The target was a DUF4442 domain-containing protein.

Target sequence: MLPAGATLFSLFLGWYAPYSGTIRARLEALEPGFARVVLRDRRGVRNHLKSIHAIALINLGEIATGLAVLSTLPGNMRGIVLGLNAEYLKKARGKLTASAKFELPAKIDDNTPCQARTDIVDEAGEVVAIIRADWLIGYKKQL

Starting nanobody, numbered sequentially along the chain: EVQLVESGGGLVQAGGSLRLSCVASGITISNRLMAWYRQPPGNERDWVATIWGDIITYADSVKGRFTVSRDNAKNTLYLQMNSLEPEDTATYYCWDNADRIWGQGTLVTVSS

Here is the predicted structure of the unmutated complex.
């Protein structure tokens, strides 16, 4: 049977692989509860106004927040993303960085709602978008 | 019972090298998220490196000098530390995220 840690990560990337490959996001740092992912400005991710496409920003934020959540979950817990929210603050150009930090809630039931957030910044350090990911986490059921 | 046992620490002069080992028992470390941390004297534990399947990432302070590797046959995680500096002095810990287990630590002292 598939190993839990690698299997979950492979399934996560496989679910996003066709789209994530299109934006060519690069993982710069991953520690338990933290991820930093970068996206380079290129034609394949631009809209017709020569800014980075809103969908690419959502995908970048989802990767960073998802890795932050999944990297802190112990083996007896699971999580699923329920929704994504994006606020676009300025036109996105150049190299973009999404950093996300996540800590487990103090109390965790079978299904505990929580949120992970990233403020996507440009090379000047200005926030171009805020991505919020709503998660449901909890202990795996024992039969 | 899950255990992680670090070894390979010691006293080394600046510019030197050490290789740390983390031997795991009670689990198979392949494809698990494993990490190295370090705790300088009188300070909090700092993240050093992560290995998770084919993903390997490093803290900025150690990139280019430290290398993580894994030997699945020996169920052992390694940290190769080159070009050591006095600020690398710390107790080094191995972390298994799935069971949230720390090793006992191995002390590295880098003298000027």
């Amino acid at each position: 049977m598939l190993p839990a840690g690698a299997t979950l990560f492979s399934l996560f990337l496989g679910w996003y692989a066709p789209y994530s490959g299109t934006i060519r996001a690069r993982l710069e740092a991953l520690e338990p509860g933290f991820a930093r992912v970068v996206l380079r400005d290129r034609r394949g991710v631009r809209n017709h106004l020569k800014s980075i496409h809103a969908i690419a920003l959502i995908n970048l934020g989802e990767i960073a927040t998802g890795l932050a959540v999944l990297s802190t979950l112990p083996g007896n817990m699971r999580g699923i993303v329920l929704g994504l929210n994006a606020e676009y603050l300025k036109k996105a150009r150049g190299k973009l960085t999404a950093s996300a930090k996540f800590e487990l809630p103090a109390k965790i039931d079978d299904n505990t709602p929580c949120q992970a957030r990233t403020d996507i910044v440009d090379e000047a350090g200005e926030v171009v978008a805020i991505i919020r990911a709503d998660w449901l986490i909890g202990y795996k059921k024992q039969l | 019972e899950v255990q992680l046992v670090e070894s390979g620490g010691g006293l080394v002069q600046a510019g030197g090298s050490l290789r740390l080992s983390c031997v795991a028992s009670g689990i198979t470390i392949s494809n698990r998220l494993m990490a190295w941390y370090r705790q300088p004297p009188g300070n909090e534990r700092d993240w050093v490196a992560t290995i998770w399947g084919d993903i390997i990432t490093y803290a900025d302070s150690v990139k280019g000098r430290f290398t993580v590797s894994r030997d699945n046959a020996k169920n052992t995680l390694y940290l190769q530390m080159n070009s050591l500096e006095p600020e690398d002095t710390a107790t080094y810990y191995c972390w298994d995220n799935a069971d949230r287990i720390w090793g006992q630590g191995t002390l590295v002292t880098v003298s000027s």

Every structure and every judgement about binding below came from computation, and none was measured in an experiment.

## Mutant 1: p.Leu33Ile

The CDR1 edit p.Leu33Ile was expected to hurt binding severely. In the starting design, which served as the first reference, Leu33 rested against target Pro32, in a loop, and Ser71, in a helix. With isoleucine, the binder could no longer be placed reliably on the target. The two side chains are equal in size and similarly hydrophobic, so the likely problem was shape: isoleucine branches closer to the backbone.

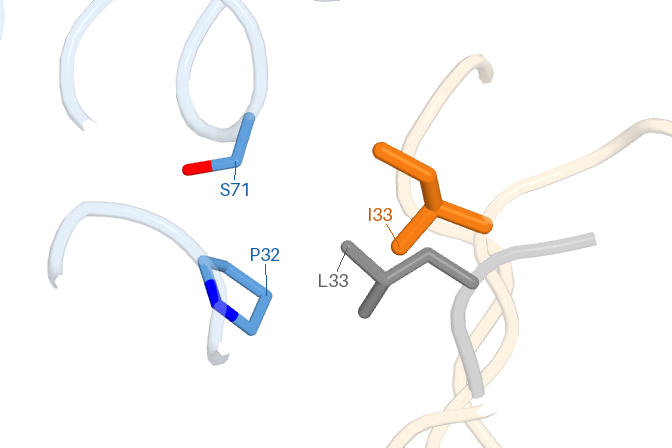
The edit p.Leu33Ile beside target Pro32 and Ser71, with the old side chain in gray, the new one in orange and target residues in blue. Only one of the repeated predictions is pictured each time, with dashes for its possible hydrogen bonds; the text goes by what most predictions agree on, which may be fewer bonds.

## Mutant 2: p.Thr50Asn

In CDR2, p.Thr50Asn was expected to hurt badly. Thr50 of the reference formed a hydrogen bond to the backbone of target Leu30, in a strand, whereas the mutant yielded no dependable model of the complex. Asparagine can also form hydrogen bonds, but its amide lies farther out than the threonine hydroxyl and may have been unable to meet the same backbone group.

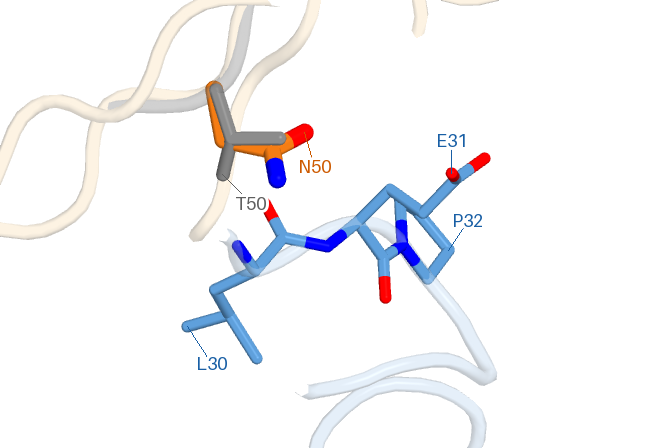
The p.Thr50Asn mutant laid onto the reference pose, with target Leu30, Glu31 and Pro32.

## Mutant 3: p.Thr57Ile

Another CDR2 edit, p.Thr57Ile, was expected to hurt by a wide margin. Thr57 lay against target Leu27 and Ala29 and hydrogen-bonded to the backbone of target Leu30. Isoleucine removed the hydroxyl and added bulk, and the binder's position became uncertain. This mutant alone could not show which change mattered.

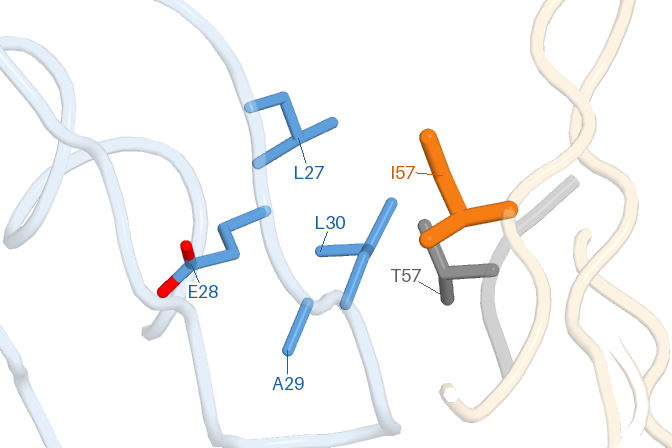
The edit p.Thr57Ile next to target Leu27, Glu28, Ala29 and Leu30.

## Mutant 4: p.Arg32Asn

The CDR1 edit p.Arg32Asn was expected to help, and this mutant became the reference. Neither arginine nor asparagine at binder position 32 made a lasting contact with the target, so the contacts did not explain the gain. An indirect effect, through the loss of a positive charge or the shape of the loop carrying binder Leu33, was possible.

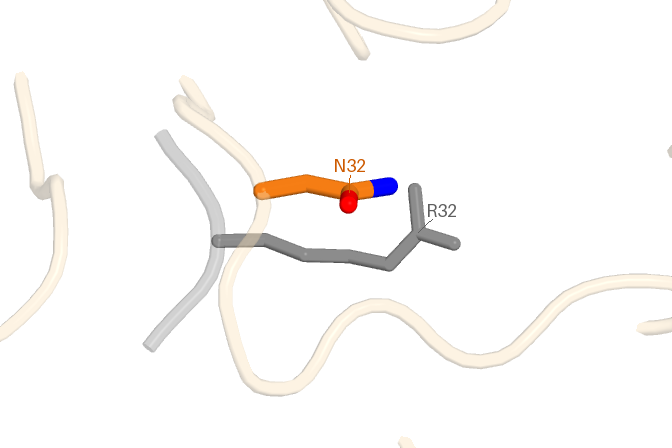
The edit p.Arg32Asn, with no target residue near enough to be drawn.

## Mutant 5: p.Thr57Val

Made alongside Asn32, p.Thr57Val was expected to help and was carried into the reference. Valine gave up threonine's hydrogen bond to the backbone of target Leu30, but kept the contacts with target Leu27 and Ala29 and added Glu28. In the binder framework, Tyr37 gained a hydrogen bond to target Glu31, and Trp47 gained one to the Leu30 backbone. Binder Lys63 also came near the similarly charged target Arg26.

Valine is nearly the size of threonine but wholly nonpolar, which may have let the binder settle more favorably along the strand. The hydroxyl was evidently dispensable here, suggesting that isoleucine had been too bulky, although that edit was tested before Asn32 was present.

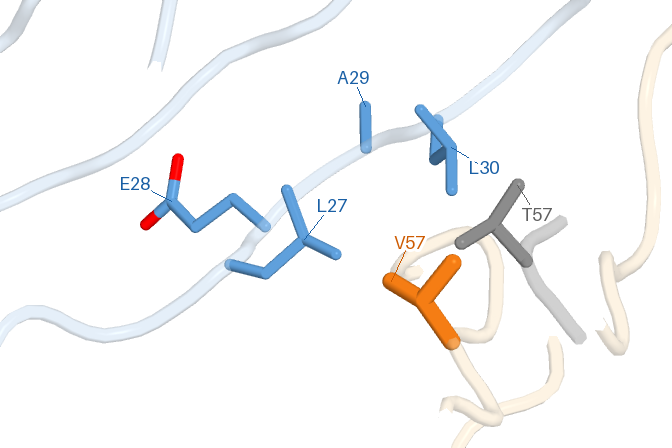
The edit p.Thr57Val along target Leu27, Glu28, Ala29 and Leu30.

## Mutant 6: p.Leu33Ile

Repeated on the reference carrying Asn32 and Val57, p.Leu33Ile was again expected to hurt greatly. This time the contacts could be read: Ile33 still touched target Ser71 but had lost target Pro32. Binder Val57 also lost its contact with target Glu28, and a new hydrogen bond from binder Asn97 to the backbone of target Thr72 did not compensate. Leucine's more distant branch appeared better suited to spanning the proline and the serine.

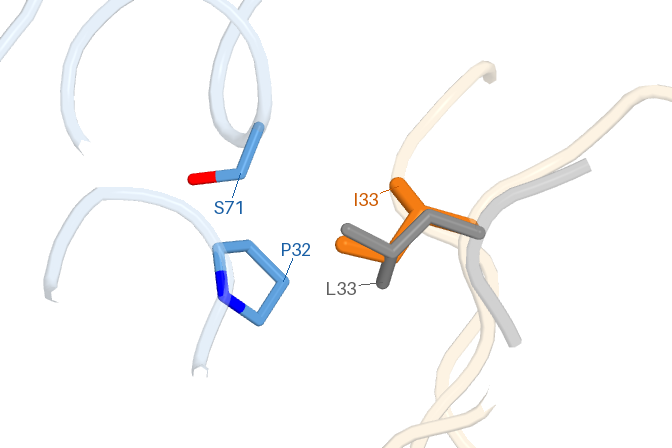
The edit p.Leu33Ile with target Pro32 and Ser71.

## Mutant 7: p.Arg100Gln

In CDR3, p.Arg100Gln was expected to help, so it joined Asn32 and Val57 in the reference. Like arginine, glutamine hydrogen-bonded to the backbone of target Thr72 and leaned on target Pro74, showing that neither contact required a charge. Elsewhere, binder Lys63 was no longer close to target Arg26. Reduced repulsion may have contributed, but the unchanged contacts at position 100 did not themselves account for the gain.

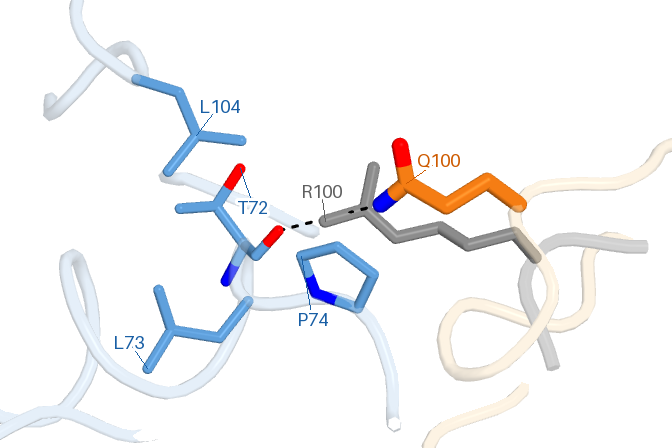
The edit p.Arg100Gln near target Thr72, Leu73, Pro74 and Leu104.

## Mutant 8: p.Asn97Tyr

The CDR3 edit p.Asn97Tyr was expected to hurt severely. Asn97 touched target Pro32 and hydrogen-bonded to the backbones of target Ser71 and Leu73, where the helix gives way to a loop. No trustworthy arrangement of the complex emerged with tyrosine. A compact amide suits the backbone groups exposed at a helix end, and a large aromatic ring probably could neither fit there nor reproduce those bonds.

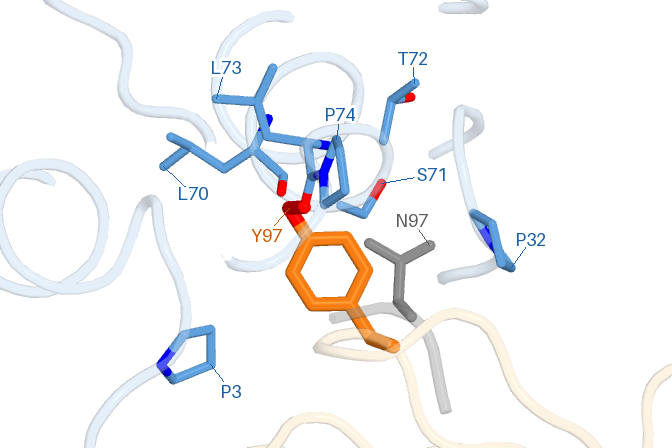
The edit p.Asn97Tyr among target Pro3, Pro32 and Leu70 through Pro74.

## Mutant 9: p.Gln100Trp

The edit p.Gln100Trp was expected to hurt, and the reference kept glutamine. Tryptophan preserved both the hydrogen bond to the backbone of target Thr72 and the contact with target Pro74, and it also reached target Leu104. These contacts offered no explanation for the decline. Touching more of the target was not enough to improve the prediction.

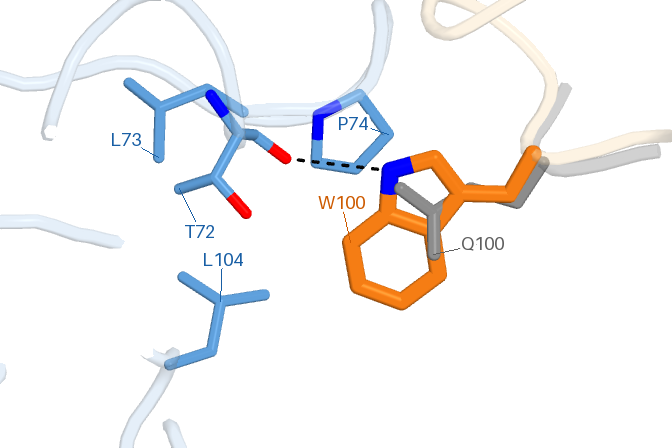
The edit p.Gln100Trp near target Thr72, Leu73, Pro74 and Leu104.

## Mutant 10: p.Ala98Gly

In CDR3, p.Ala98Gly was expected to make little difference, and alanine stayed in the reference. With either residue, the binder backbone at this position hydrogen-bonded to the backbone of target Gly75. Such a bond needs no side chain, which probably explained why the methyl group could be removed. Binder Trp52 picked up a contact with target Phe9, without evident net benefit.

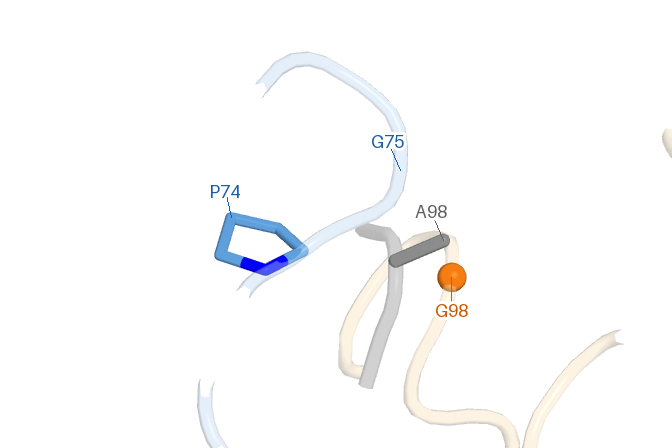
The edit p.Ala98Gly beside target Pro74 and Gly75.

## Mutant 11: p.Ile55Arg

The CDR2 edit p.Ile55Arg was expected to hurt a great deal. Ile55 only grazed target Leu27, yet arginine left the binder without a well-defined position on the target. Losing so light a contact seemed insufficient to explain this. More plausibly, a long, charged side chain was poorly tolerated near nonpolar target residues such as Phe9, Leu13 and Leu27.

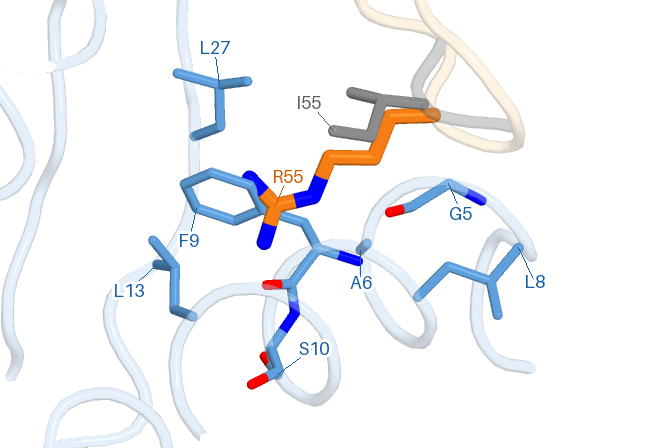
The p.Ile55Arg mutant laid onto the reference pose, with target residues including Leu8, Phe9, Leu13 and Leu27.

## Mutant 12: p.Trp52Tyr

Exchanging one aromatic residue for another in CDR2, p.Trp52Tyr was expected to hurt sharply. Trp52 nestled against target Leu30, Leu70 and Ser71, bridging the strand and the helix. Tyrosine merely brushed Leu30, and binder Trp47 lost its hydrogen bond to that residue's backbone. The smaller ring apparently could not cover this largely hydrophobic patch as the broad indole had.

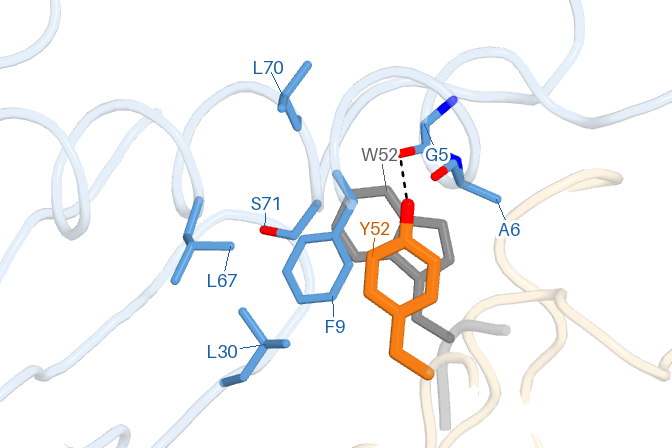
The edit p.Trp52Tyr among target residues including Phe9, Leu30, Leu67, Leu70 and Ser71.

## Mutant 13: p.Thr50Met

The edit p.Thr50Met was expected to hurt heavily. In the current reference, Thr50 both lay against target Leu30 and hydrogen-bonded to its backbone. The methionine mutant had no credible bound orientation. Its side chain lacked the hydroxyl and was probably too long for a site so close to the target strand.

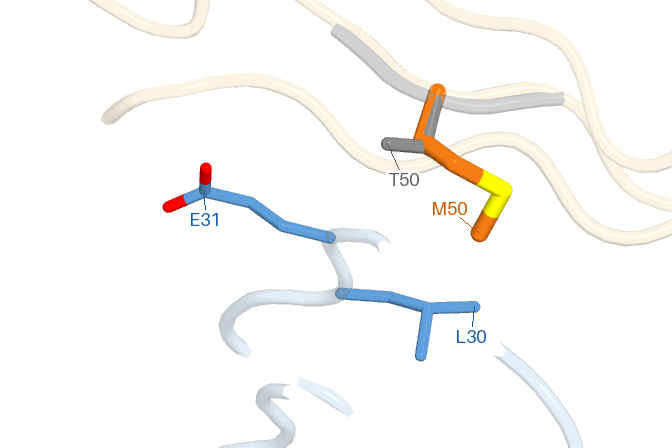
The p.Thr50Met mutant superimposed on the reference pose, with target Leu30 and Glu31.

## Mutant 14: p.Trp52Lys

Back at binder position 52, p.Trp52Lys was expected to hurt severely. Tryptophan had covered target Leu30, Leu70 and Ser71, but with lysine the complex was too uncertain for contacts to be assigned. A narrow, charged side chain is a poor partner for leucines. Together with the tyrosine mutant, this suggested a need for a large, flat, nonpolar surface.

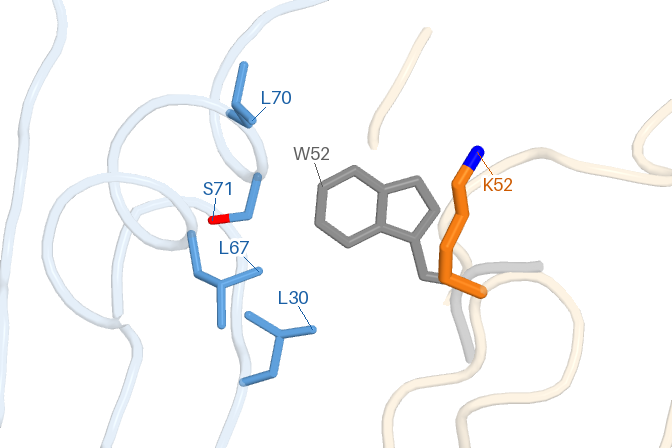
The p.Trp52Lys mutant laid onto the reference pose, with target Leu30, Leu67, Leu70 and Ser71.

## Mutant 15: p.Thr50Pro

The edit p.Thr50Pro was expected to hurt badly. Where threonine had engaged target Leu30 through close contact and a hydrogen bond, proline gave no reliable placement of the binder. Proline cannot donate a hydrogen bond and may also have distorted the binder backbone. Asparagine, methionine and proline all lacked threonine's small, hydroxyl-bearing side chain, the simplest explanation for their shared outcome.

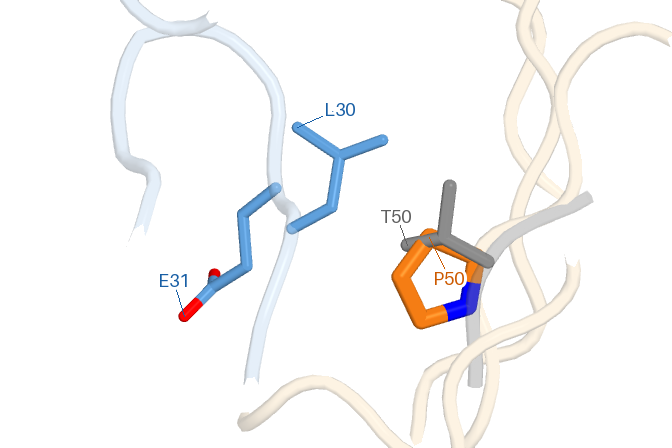
The p.Thr50Pro mutant overlaid on the reference pose, with target Leu30 and Glu31.

## Mutant 16: p.Ile55Phe

In CDR2, p.Ile55Phe was expected to hurt and was not kept. Isoleucine's glancing contact with target Leu27 gave way to phenylalanine lying against target Leu13, and binder Trp52 gained a contact with target Phe9. The penalty was smaller than with arginine, consistent with nonpolar surroundings, but the contacts did not reveal why isoleucine was preferred.

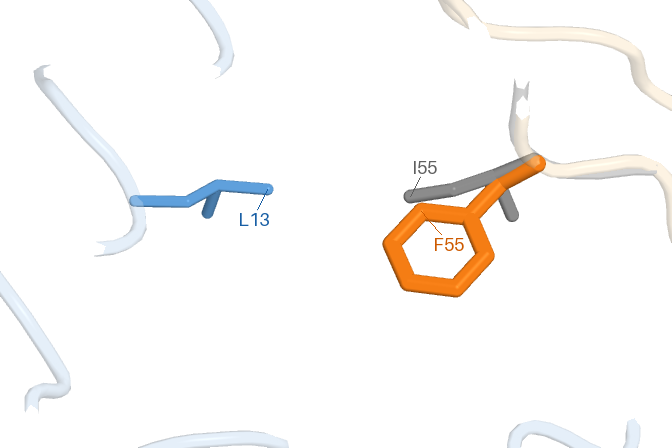
The edit p.Ile55Phe beside target Leu13, with the reference binder laid onto the mutant's pose.

## Mutant 17: p.Leu33Tyr

The CDR1 edit p.Leu33Tyr was expected to hurt greatly. Leucine had fitted against target Pro32 and Ser71, whereas tyrosine left the binding arrangement unresolved. Its rigid ring was probably too large for the space. As with isoleucine, the result pointed to a site sensitive to side-chain shape.

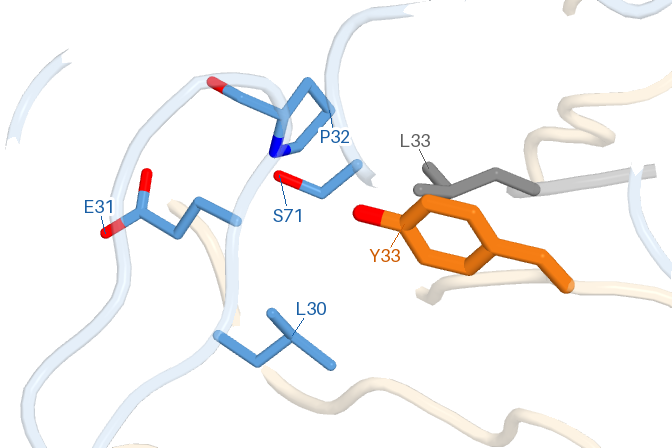
The edit p.Leu33Tyr near target Leu30, Glu31, Pro32 and Ser71.

## Final design and target preferences

The best design combined p.Arg32Asn, p.Thr57Val and p.Arg100Gln. It was predicted to be a far better binder than the starting nanobody, and its interface was modelled with confidence.

Final sequence: EVQLVESGGGLVQAGGSLRLSCVASGITISNNLMAWYRQPPGNERDWVATIWGDIIVYADSVKGRFTVSRDNAKNTLYLQMNSLEPEDTATYYCWDNADQIWGQGTLVTVSS

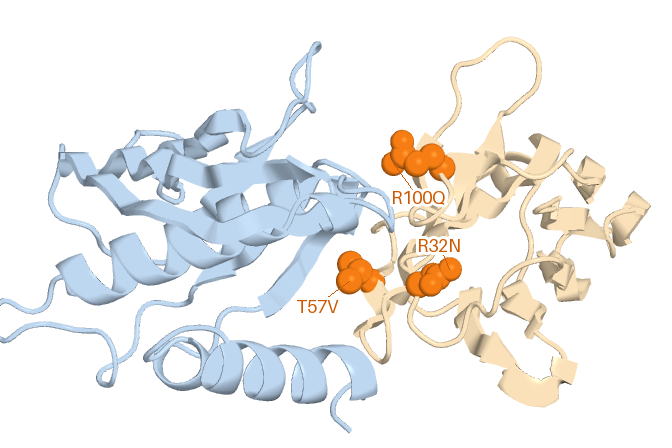
The whole final complex, with the target in pale blue, the binder in pale orange and the side chains that differ from the start as orange spheres.

The predictions favored a binder that combined closely fitted nonpolar contacts with hydrogen bonds to the target backbone. Along the target strand from Leu27 to Glu31, the interface rested on a small hydroxyl-bearing residue at binder position 50 (threonine) and a compact nonpolar one at 57 (valine). Framework Tyr37 and Trp47 supported them, although neither was varied. The broad indole of binder Trp52 linked this strand to the target helix, while binder Leu33 fitted against target Pro32 and Ser71.

On the target stretch from Ser71 to Gly75, the predictions favored polar partners from CDR3: a compact amide at 97, a backbone hydrogen bond at 98, where alanine and glycine both served, and glutamine over arginine or tryptophan at 100. Binder Trp95, also never varied, lay against target Pro32. Away from the direct contacts, asparagine was preferred to arginine at binder position 32.

The changes to avoid, by these predictions, were altered branching or an aromatic ring at binder position 33, replacement of Thr50 or Trp52, a positive charge at 55, and added bulk at 55, 57 or 97. The gains came from keeping the central contacts intact, exchanging Thr57 for a nonpolar residue of similar size, and replacing the arginines at 32 and 100 with neutral amides.